# A minibinder against a phage head-tail joining protein

The starting design is a helical minibinder of 90 residues. It lays its second and third helices across the strands and nearby loops of the target, a phage head-tail joining protein from Bacillota.

Target sequence: MRYFEADLIKKIPTDNKDELGNKIFGYIPIHVKECRTTEWTADDVNIYGRDITSGSRKILVKPLNEPLKDIVKISIDNNEYDILSKKDLGRWILFVVKGFRI

Starting design: SSEVERLRRRLRRAARRARSPLARLMIRAVLYLLERVLEGKRIMPYEYSTASNILQREAGMSKEEIERVFREAFRAAGLPEDELRYFRAQ

Backbone model:
């Protein structure tokens, strides 16, 4: 079984506001050492459709004893990927991700 | 890099004493980012901006003190210190 490392990018509040009074958010990495990818199943293709399953990947992350609320991106080797969905499977957390950059 | 190491020790203590899981996570994220710099690895400008906010709130540091610490970390790792200009522009 091959694991890879990643950073889960968590959005956090700050005490700052911009010039218009809008809240400014921060982003922190949560480093995780045991991530794996898995292949799309036929059921996944039926649920998500070809547009999603051909342009995205499933990433499994082992649960951590840390708050995982508001994870908005995953970074792998300094390449950032947007999270399309997130699901707690118990023994794994499933992220479906799509990247904006090569 | 005595100033960087003093800050790291202070932050480790703060993480153990953090009032909430989120505060602990924020402090540990700053420690992680310092380690990345010391290992000569890239961090993103938005990560620096967030780390600066955390250090101002949780450690009472000024922006100038924070820049000095990160500049010392860049120097210790052999990284070009002028890259910090990108972070200030953020």
């Amino acid at each position: 079984m091959r694991y890879f490392e990643a950073d889960l990018i968590k959005k956090i509040p700050t005490d700052n506001k911009d010039e218009l009074g809008n809240k400014i958010f921060g982003y922190i990495p949560i480093h995780v050492k045991e991530c794996r990818t898995t292949e799309w199943t036929a059921d996944d293709v039926n649920i998500y459709g070809r547009d999603i399953t051909s342009g995205s990947r499933k990433i499994l992350v082992k649960p951590l004893n840390e708050p995982l609320k508001d994870i908005v991106k995953i970074s792998i080797d300094n390449n950032e990927y947007d999270i399309l969905s997130k699901k707690d499977l118990g023994r794994w957390i499933l992220f479906v991700v799509k990247g904006f950059r090569i | 890099s005595s100033e960087v190491e003093r800050l790291r020790r202070r932050l480790r203590r703060a993480a153990r004493r953090a009032r909430s899981p989120l505060a602990r996570l924020m402090i540990r994220a700053v420690l992680y980012l310092l380690e990345r710099v010391l290992e000569g690895k890239r961090i993103m400008p938005y990560e620096y901006s967030t780390a600066s906010n955390i250090l101002q709130r949780e450690a009472g540091m000024s922006k100038e003190e924070i820049e000095r610490v990160f500049r010392e970390a860049f120097r210790a790792a052999g990284l070009p210190e002028d890259e910090l200009r990108y972070f200030r522009a953020q």

From helix 2, binder Leu25, Met26, Ala29 and Leu33 cover a largely nonpolar patch that includes target Ile12, Ile28, Pro29 and Ile30. Binder Tyr32 hydrogen-bonds to target Asp7 and His31, and binder Arg36 forms a salt bridge with that same aspartate. From helix 3, binder Tyr46 hydrogen-bonds to target Glu80, and binder Thr50 to the backbone of target Tyr27.

Nothing here is measured: the structures and the effects on binding are computed, and are presumably reasonable guesses. Every swap is in the binder, and each variant is built on and compared with the reference, the best design up to that point.

## The two contact helices

Q: What happens with p.Leu25Val, p.Met26Phe, p.Arg36Tyr and p.Tyr46Ile together?

A: Predicted affinity falls steeply, and the starting design remains the reference. The variant has no reliable placement on the target, so its contacts cannot be read. Chemically, tyrosine at 36 cannot keep the salt bridge to target Asp7, nor isoleucine at 46 the hydrogen bond to target Glu80. Either loss may contribute.

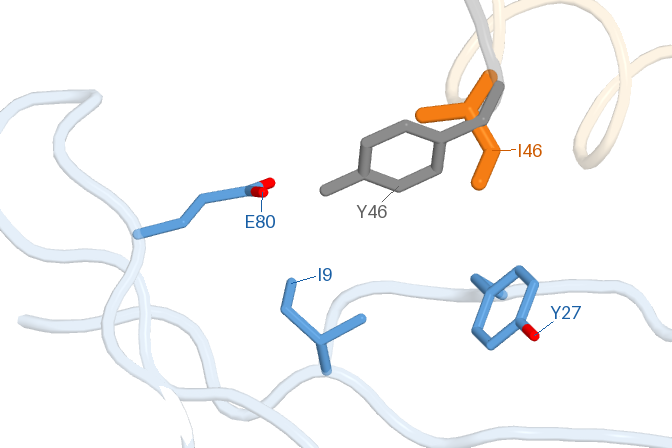
p.Tyr46Ile near target Ile9, Tyr27 and Glu80, overlaid on the reference pose, with the old side chain gray, the new one orange and target residues blue. The close-ups each come from a single predicted structure, whose polar contacts are dashed; a bond that most other predictions lack is treated as absent in the text.

Q: What do p.Met26Glu, p.Glu47Phe and p.Thr50Ser do?

A: Predicted affinity rises, and this variant becomes the reference. Binder Glu47 sat near the like charge of target Asp7, whereas Phe47 nestles against target Ile9, Tyr27, Ile28 and Pro29. Trading repulsion for nonpolar contact is a likely reason, though the swaps are not tested separately. Binder Ser50 gives up threonine's packing but keeps the backbone hydrogen bond, and binder Glu26 still touches target Ile12. The gain comes despite binder Arg36 losing its salt bridge.

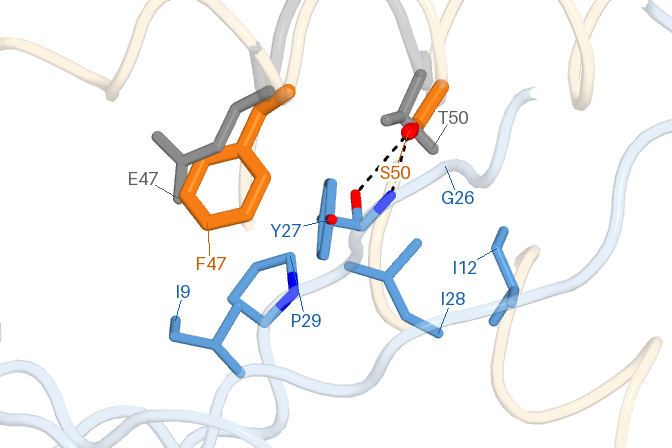
p.Thr50Ser and p.Glu47Phe with target Ile9, Ile12 and Gly26 through Pro29.

## The face of helix 2

Q: How does a variant with p.Pro21Tyr, p.Leu22Gln, p.Tyr32Gln and p.Leu33Phe fare?

A: Predicted affinity falls sharply, with no trustworthy pose, and the swaps are dropped. In the reference, binder Tyr32 both hydrogen-bonds and rests its ring against target Asp7, Pro29 and His31. Glutamine offers polar groups but no ring, while phenylalanine at 33 may fit poorly beside target Pro29.

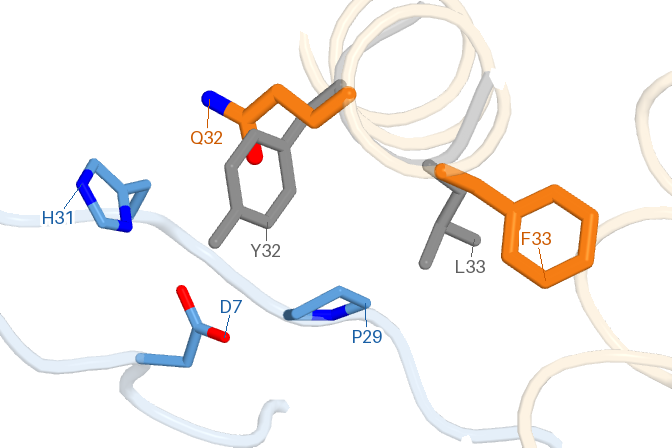
p.Tyr32Gln and p.Leu33Phe beside target Asp7, Pro29 and His31.

Q: And p.Leu22Asp, p.Tyr32Phe, p.Leu33Phe and p.Arg36Glu?

A: Again there is a large fall in predicted affinity and no dependable pose, so the reference stands. Phenylalanine keeps the ring at binder position 32 but lacks the hydroxyl for bonding to target Asp7 and His31. Glutamate at 36 also puts negative charge where arginine once paired with target Asp7. The blame cannot be divided among the swaps.

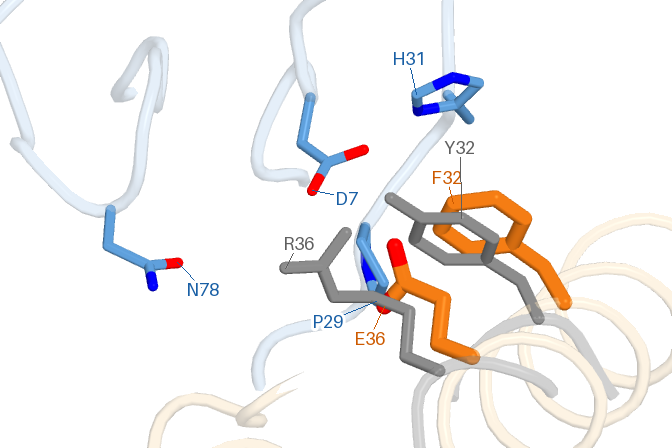
p.Tyr32Phe and p.Arg36Glu with target Asp7, Pro29, His31 and Asn78.

Q: What follows from p.Leu25Tyr, p.Tyr32Lys and p.Met44Asn?

A: Predicted affinity falls far below that of the reference, which is kept. No convincing complex emerges. Binder Leu25 lay among target Lys10, Ile28, Ile30 and Glu66, where tyrosine may be too bulky. The variant also loses the ring at 32 and shortens the loop side chain that touched target Glu80.

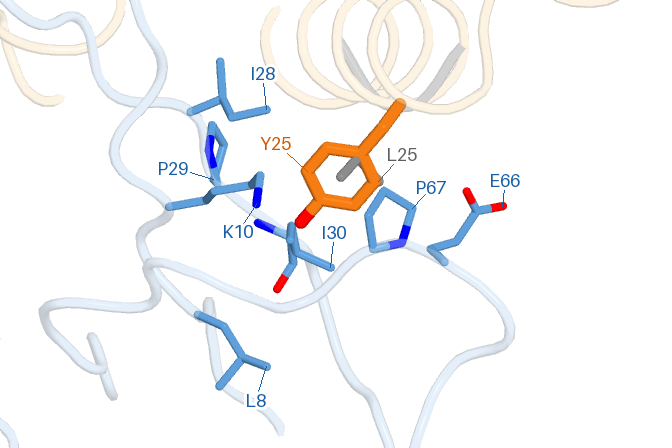
p.Leu25Tyr overlaid on the reference pose, among target Lys10, Ile28, Ile30 and Glu66.

## The connecting loop and its flanking helices

Q: Where do p.Leu25Val, p.Leu33Met, p.Met44Leu and p.Asn53Tyr lead?

A: Predicted affinity rises, and all four swaps pass into the new reference. Binder Asn53 only grazed the target, but Tyr53 lies against target Thr14 and hydrogen-bonds to the backbone of target Asp15. Binder Met33 adds contact with target Ile28, and binder Leu44 with target Asn78. Elsewhere, binder Arg42 bonds through backbone to target Asn78, binder Ile54 meets target Ile12, and binder Arg57 forms a salt bridge with target Asp15.

This broader footprint plausibly outweighs the shrinkage at binder position 25, where valine retains only target Glu66. The same valine appeared in the first variant, a reminder that a group's outcome is no verdict on each member.

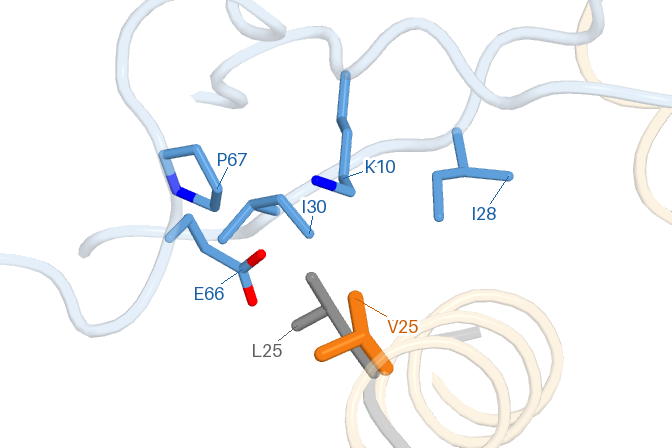
p.Leu25Val with target Lys10, Ile28, Ile30, Glu66 and Pro67.

Q: What comes of p.Phe47Ala, p.Ser50Thr and p.Tyr53Asn?

A: A steep fall in predicted affinity leaves the reference in place. Binder Ala47 hardly reaches target Tyr27, and binder Asn53 loses the tyrosine's hold on target Thr14 and Asp15. Binder Thr50 regains its packing and keeps its hydrogen bond, so the missing rings are the likelier cause.

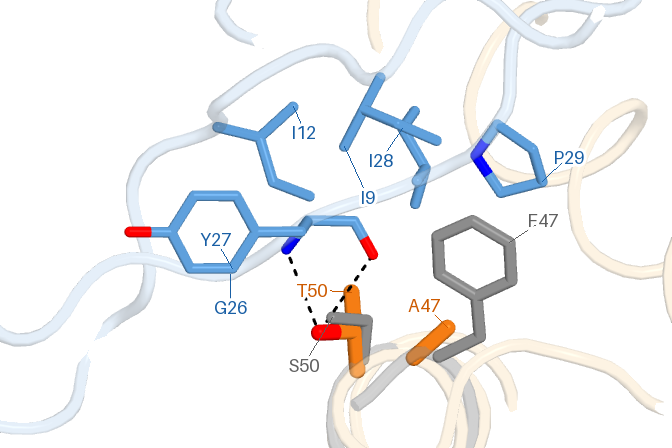
p.Ser50Thr and p.Phe47Ala with target Ile9, Ile12 and Gly26 through Pro29.

Q: How does the design respond to p.Pro21Ser, p.Leu38Gln and p.Lys41Arg?

A: Predicted affinity barely moves, and the swaps are not adopted. None of these positions holds the target steadily in the reference, and binder Ser21 only brushes target Asn65, which probably explains the tolerance. Binder Arg36 regains its salt bridge while binder Arg57 loses its own.

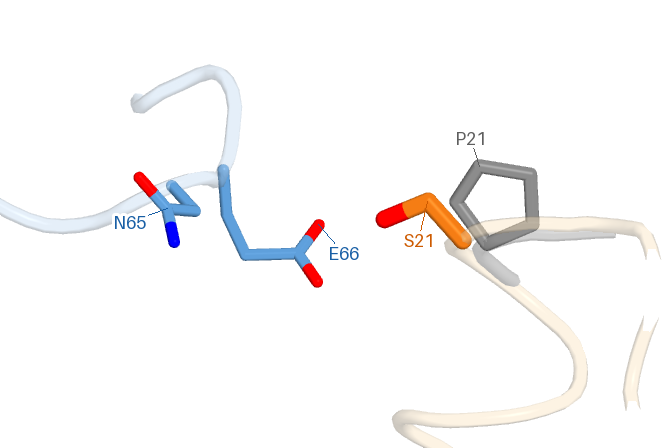
p.Pro21Ser near target Asn65 and Glu66.

Q: What about p.Leu44Ser, p.Phe47Tyr and p.Tyr53Thr?

A: Predicted affinity falls heavily, so the reference is unchanged. Binder Ser44 loses leucine's packing against target Asn78 and Glu80, and binder Thr53 makes no lasting contact. Binder Tyr47 keeps most of phenylalanine's neighbours but loses target Ile28. Lost surface at 44 and 53 may matter more than the added hydroxyl at 47.

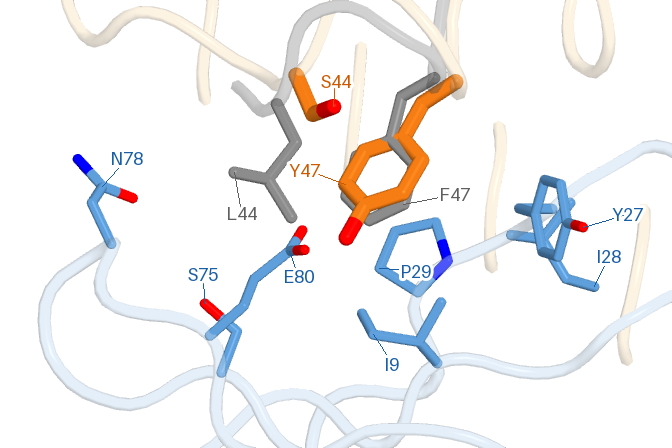
p.Phe47Tyr and p.Leu44Ser with target Ile9, Tyr27, Ile28, Pro29, Asn78 and Glu80.

## Along helices 2 and 3

Q: What is the effect of p.Val25Ile, p.Glu26Gln, p.Tyr32Trp and p.Tyr46Leu?

A: Predicted affinity falls, plainly but not drastically, and the variant is set aside. Contacts at binder positions 25 and 26 are unchanged. Binder Trp32 preserves the packing but loses the hydrogen bonds to target Asp7 and His31. Binder Leu46 still touches target Tyr27 but loses target Ile9 and the bond to target Glu80. This suggests that nonpolar bulk cannot fully replace these tyrosines.

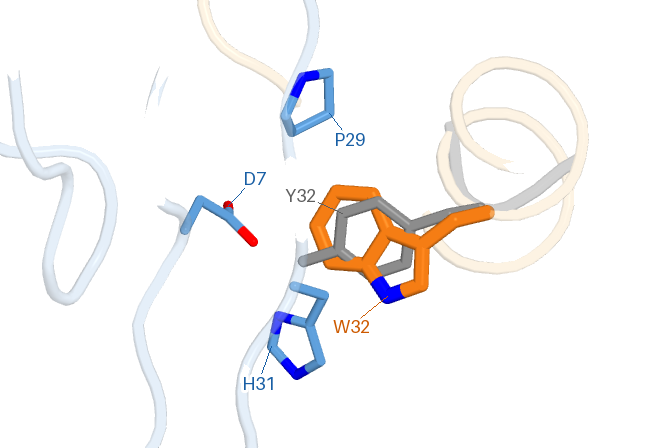
p.Tyr32Trp against target Asp7, Pro29 and His31.

Q: How do p.Leu22Glu, p.Val25Ile, p.Ile43Arg and p.Arg57Tyr turn out?

A: Predicted affinity falls a long way, and the reference holds. Binder Glu22 leaves target Pro13 for a salt bridge with target Lys10, but lands near negatively charged target Glu66. Binder Ile25 adds target Ile30, binder Arg43 makes no steady contact, and binder Tyr57 replaces the salt bridge to target Asp15 with a hydrogen bond. The whole binder shifts and its Leu44 loses contact, so the new interactions apparently come at the expense of the overall fit.

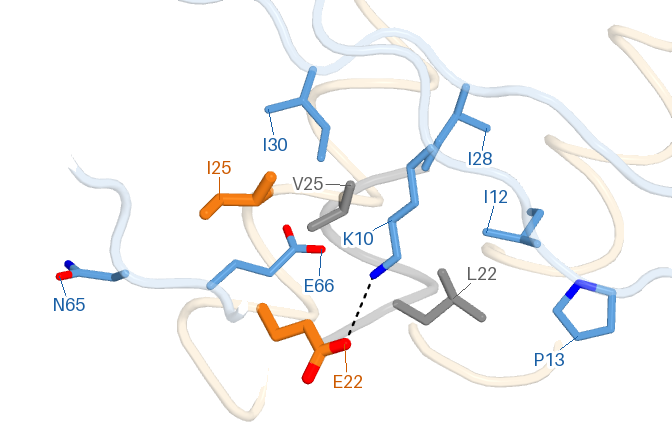
p.Val25Ile and p.Leu22Glu with target Lys10, Pro13, Ile30 and Glu66.

Q: What results from p.Met33Phe, p.Arg36Met, p.Tyr46Asn and p.Ser50Ala?

A: The fall in predicted affinity is large, and nothing is carried forward. In a shifted pose, binder Phe33 lacks methionine's contacts with target Ile28 and Pro29, and binder Met36 loses the bond to target Asn78. Binder Asn46 gains a backbone hydrogen bond with target Tyr27 but loses target Ile9 and Glu80. Binder Ala50 packs well, yet has no hydroxyl to bond with. Together these losses may loosen both helices.

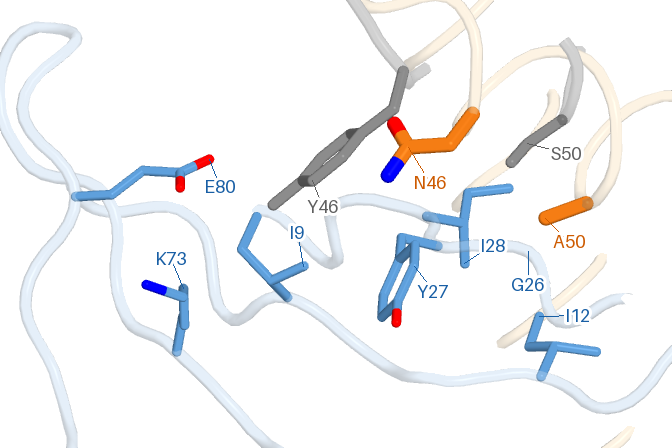
p.Ser50Ala and p.Tyr46Asn with target Ile9, Ile12, Gly26, Tyr27 and Glu80.

Q: What do we get from p.Glu39Ser, p.Arg57Lys, p.Glu58Tyr and p.Phe70Trp?

A: Predicted affinity stays about level, as does the choice of reference. Binder Lys57 keeps the positive charge and the salt bridge to target Asp15. The other swapped positions have no steady target contact before or after, so their new rings presumably have nothing to grip.

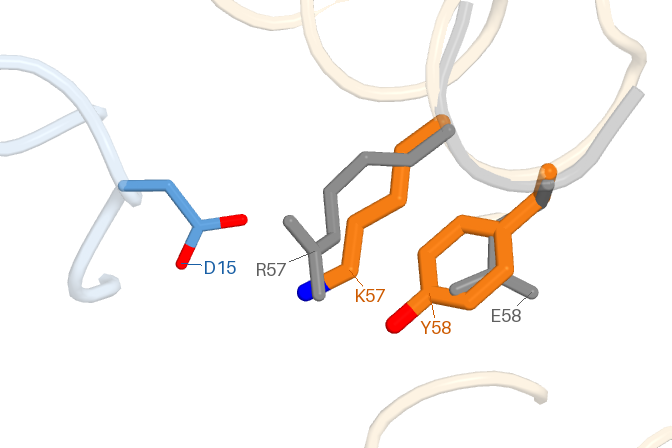
p.Arg57Lys and p.Glu58Tyr, shown with target Asp15.

## Around the loop and helix 3

Q: How does the combination of p.Arg36Lys, p.Leu44Ile and p.Ser50Lys behave?

A: Predicted affinity falls sharply, no credible pose is found, and the reference stays. Binder Ser50 sits right against the backbone of target Tyr27, where a long, charged lysine may not fit. The milder swaps could also disturb contacts with target Asn78 and Glu80.

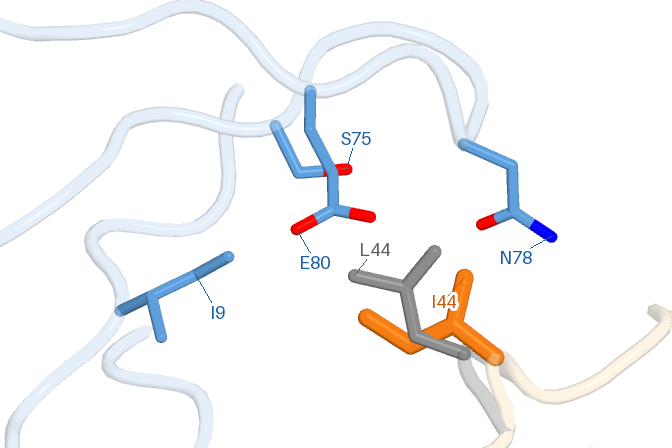
p.Leu44Ile overlaid on the reference pose, near target Ile9, Ser75, Asn78 and Glu80.

Q: What happens with p.Leu22Tyr, p.Tyr32Asn, p.Arg36Tyr and p.Tyr46Arg?

A: Predicted affinity falls far, and the variant, whose placement is uncertain, is discarded. It removes both binder tyrosines that bond to target Asp7, His31 and Glu80. Arginine at 46 could in principle pair with target Glu80, but probably cannot reproduce the ring's fit against target Ile9 and Tyr27.

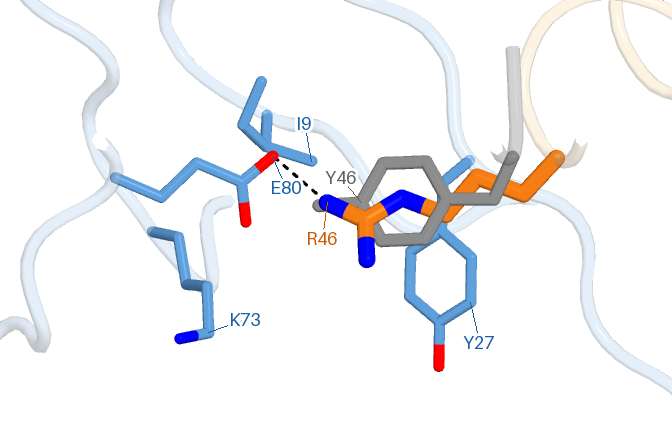
p.Tyr46Arg with target Ile9, Tyr27, Lys73 and Glu80.

Q: And with p.Arg42Tyr, p.Leu44Asp, p.Ser50Tyr and p.Tyr53Trp?

A: Here too predicted affinity falls steeply, without a reliable pose, and the reference is retained. Aspartate at 44 would set a negative charge beside target Glu80, where leucine packed. Tyrosine at 50 would demand much more room than serine beside target Tyr27. Both are plausible causes.

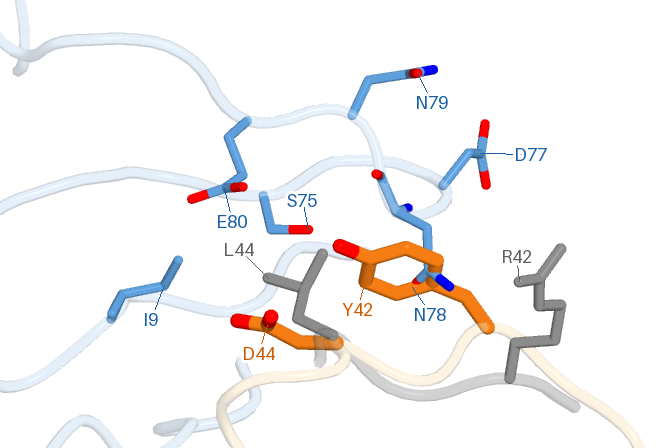
p.Leu44Asp and p.Arg42Tyr overlaid on the reference pose, near target Asp77, Asn78, Asn79 and Glu80.

Q: What do p.Leu22Phe, p.Arg36Thr and p.Tyr53Trp bring?

A: Predicted affinity is essentially unchanged, so the reference carries on. Binder Trp53 loses the backbone bond to target Asp15 but lies against target Ile12 and Thr14, suggesting that either large ring can serve. Binder Phe22 only skims the target, binder Thr36 loses the bond to target Asn78, and binder Arg57 loses its salt bridge. Those contacts seem dispensable in this combination.

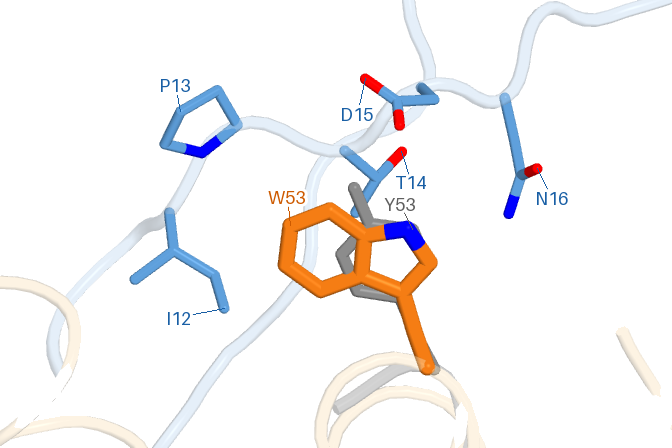
p.Tyr53Trp beside target Ile12 through Asn16.

Q: How does the design fare with p.Leu22His, p.Ile43Tyr and p.Ser50Tyr?

A: Predicted affinity falls markedly, far short of the reference, which is kept. Binder Tyr50 touches target Ile12, Thr14, Gly26 and Ile28 but loses serine's backbone hydrogen bond. Binder Tyr43 reaches target Pro29, while binder His22 leaves target Pro13. The pose shifts, and binder Glu26, Met33 and Arg42 all lose contacts, as might happen if the new rings pry the binder out of position.

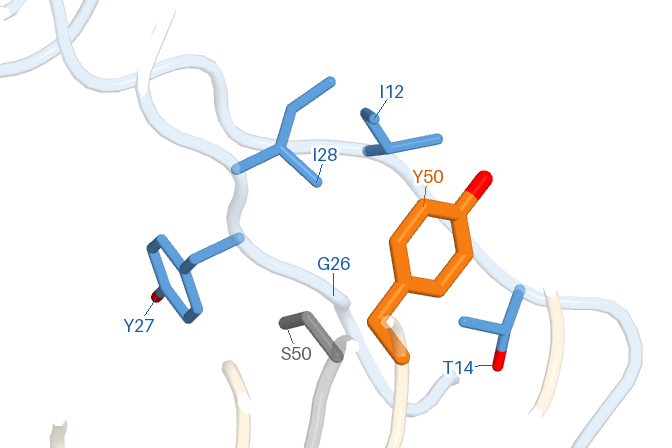
p.Ser50Tyr among target Ile12, Thr14, Gly26, Tyr27 and Ile28.

## The whole interface

The best design overall is the sixth variant, which carries p.Leu25Val, p.Met26Glu, p.Leu33Met, p.Met44Leu, p.Glu47Phe, p.Thr50Ser and p.Asn53Tyr. Its predicted affinity is far above that of the starting design, and its interface is modelled with confidence.

Final design: SSEVERLRRRLRRAARRARSPLARVEIRAVLYMLERVLEGKRILPYFYSSASYILQREAGMSKEEIERVFREAFRAAGLPEDELRYFRAQ

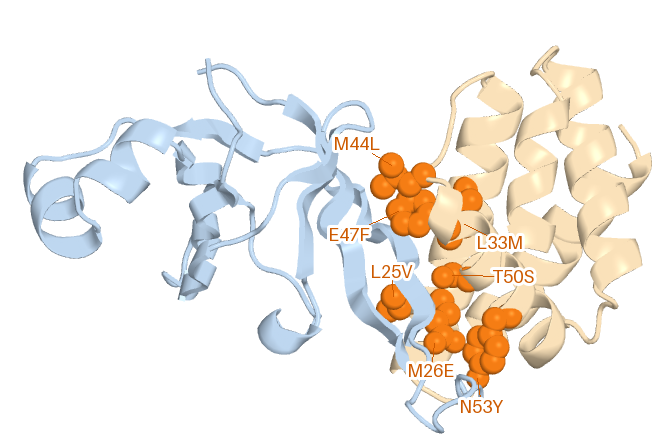
The final complex, with the target pale blue, the binder pale orange and side chains that differ from the start as orange spheres.

What does this target want from a binder? Since the swaps come in groups, each preference is an inference. The predictions favor aromatic rings spread across the interface: binder Phe47 on the patch formed by target Ile9, Tyr27, Ile28 and Pro29, and tyrosine or tryptophan at binder position 53 over target Thr14. At binder positions 32 and 46 they favor tyrosine, which combines packing with hydrogen bonds to target Asp7 and His31 at one site and Glu80 at the other.

Between the rings, the predictions favor a small hydroxyl side chain at binder position 50, facing the backbone of target Tyr27, and methionine or leucine at 33 and 44. Arginine or lysine at binder position 57 suits target Asp15, though that salt bridge appears optional. Binder positions 21, 38, 39, 41, 58 and 70 look tolerant.

The predictions disfavor bulk at binder position 50, phenylalanine at 33, short polar side chains at 44, and removing the rings at 32, 46, 47 and 53. They also argue against negative charge beside target Asp7, Glu66 or Glu80, and against new contacts that cost the binder its established pose.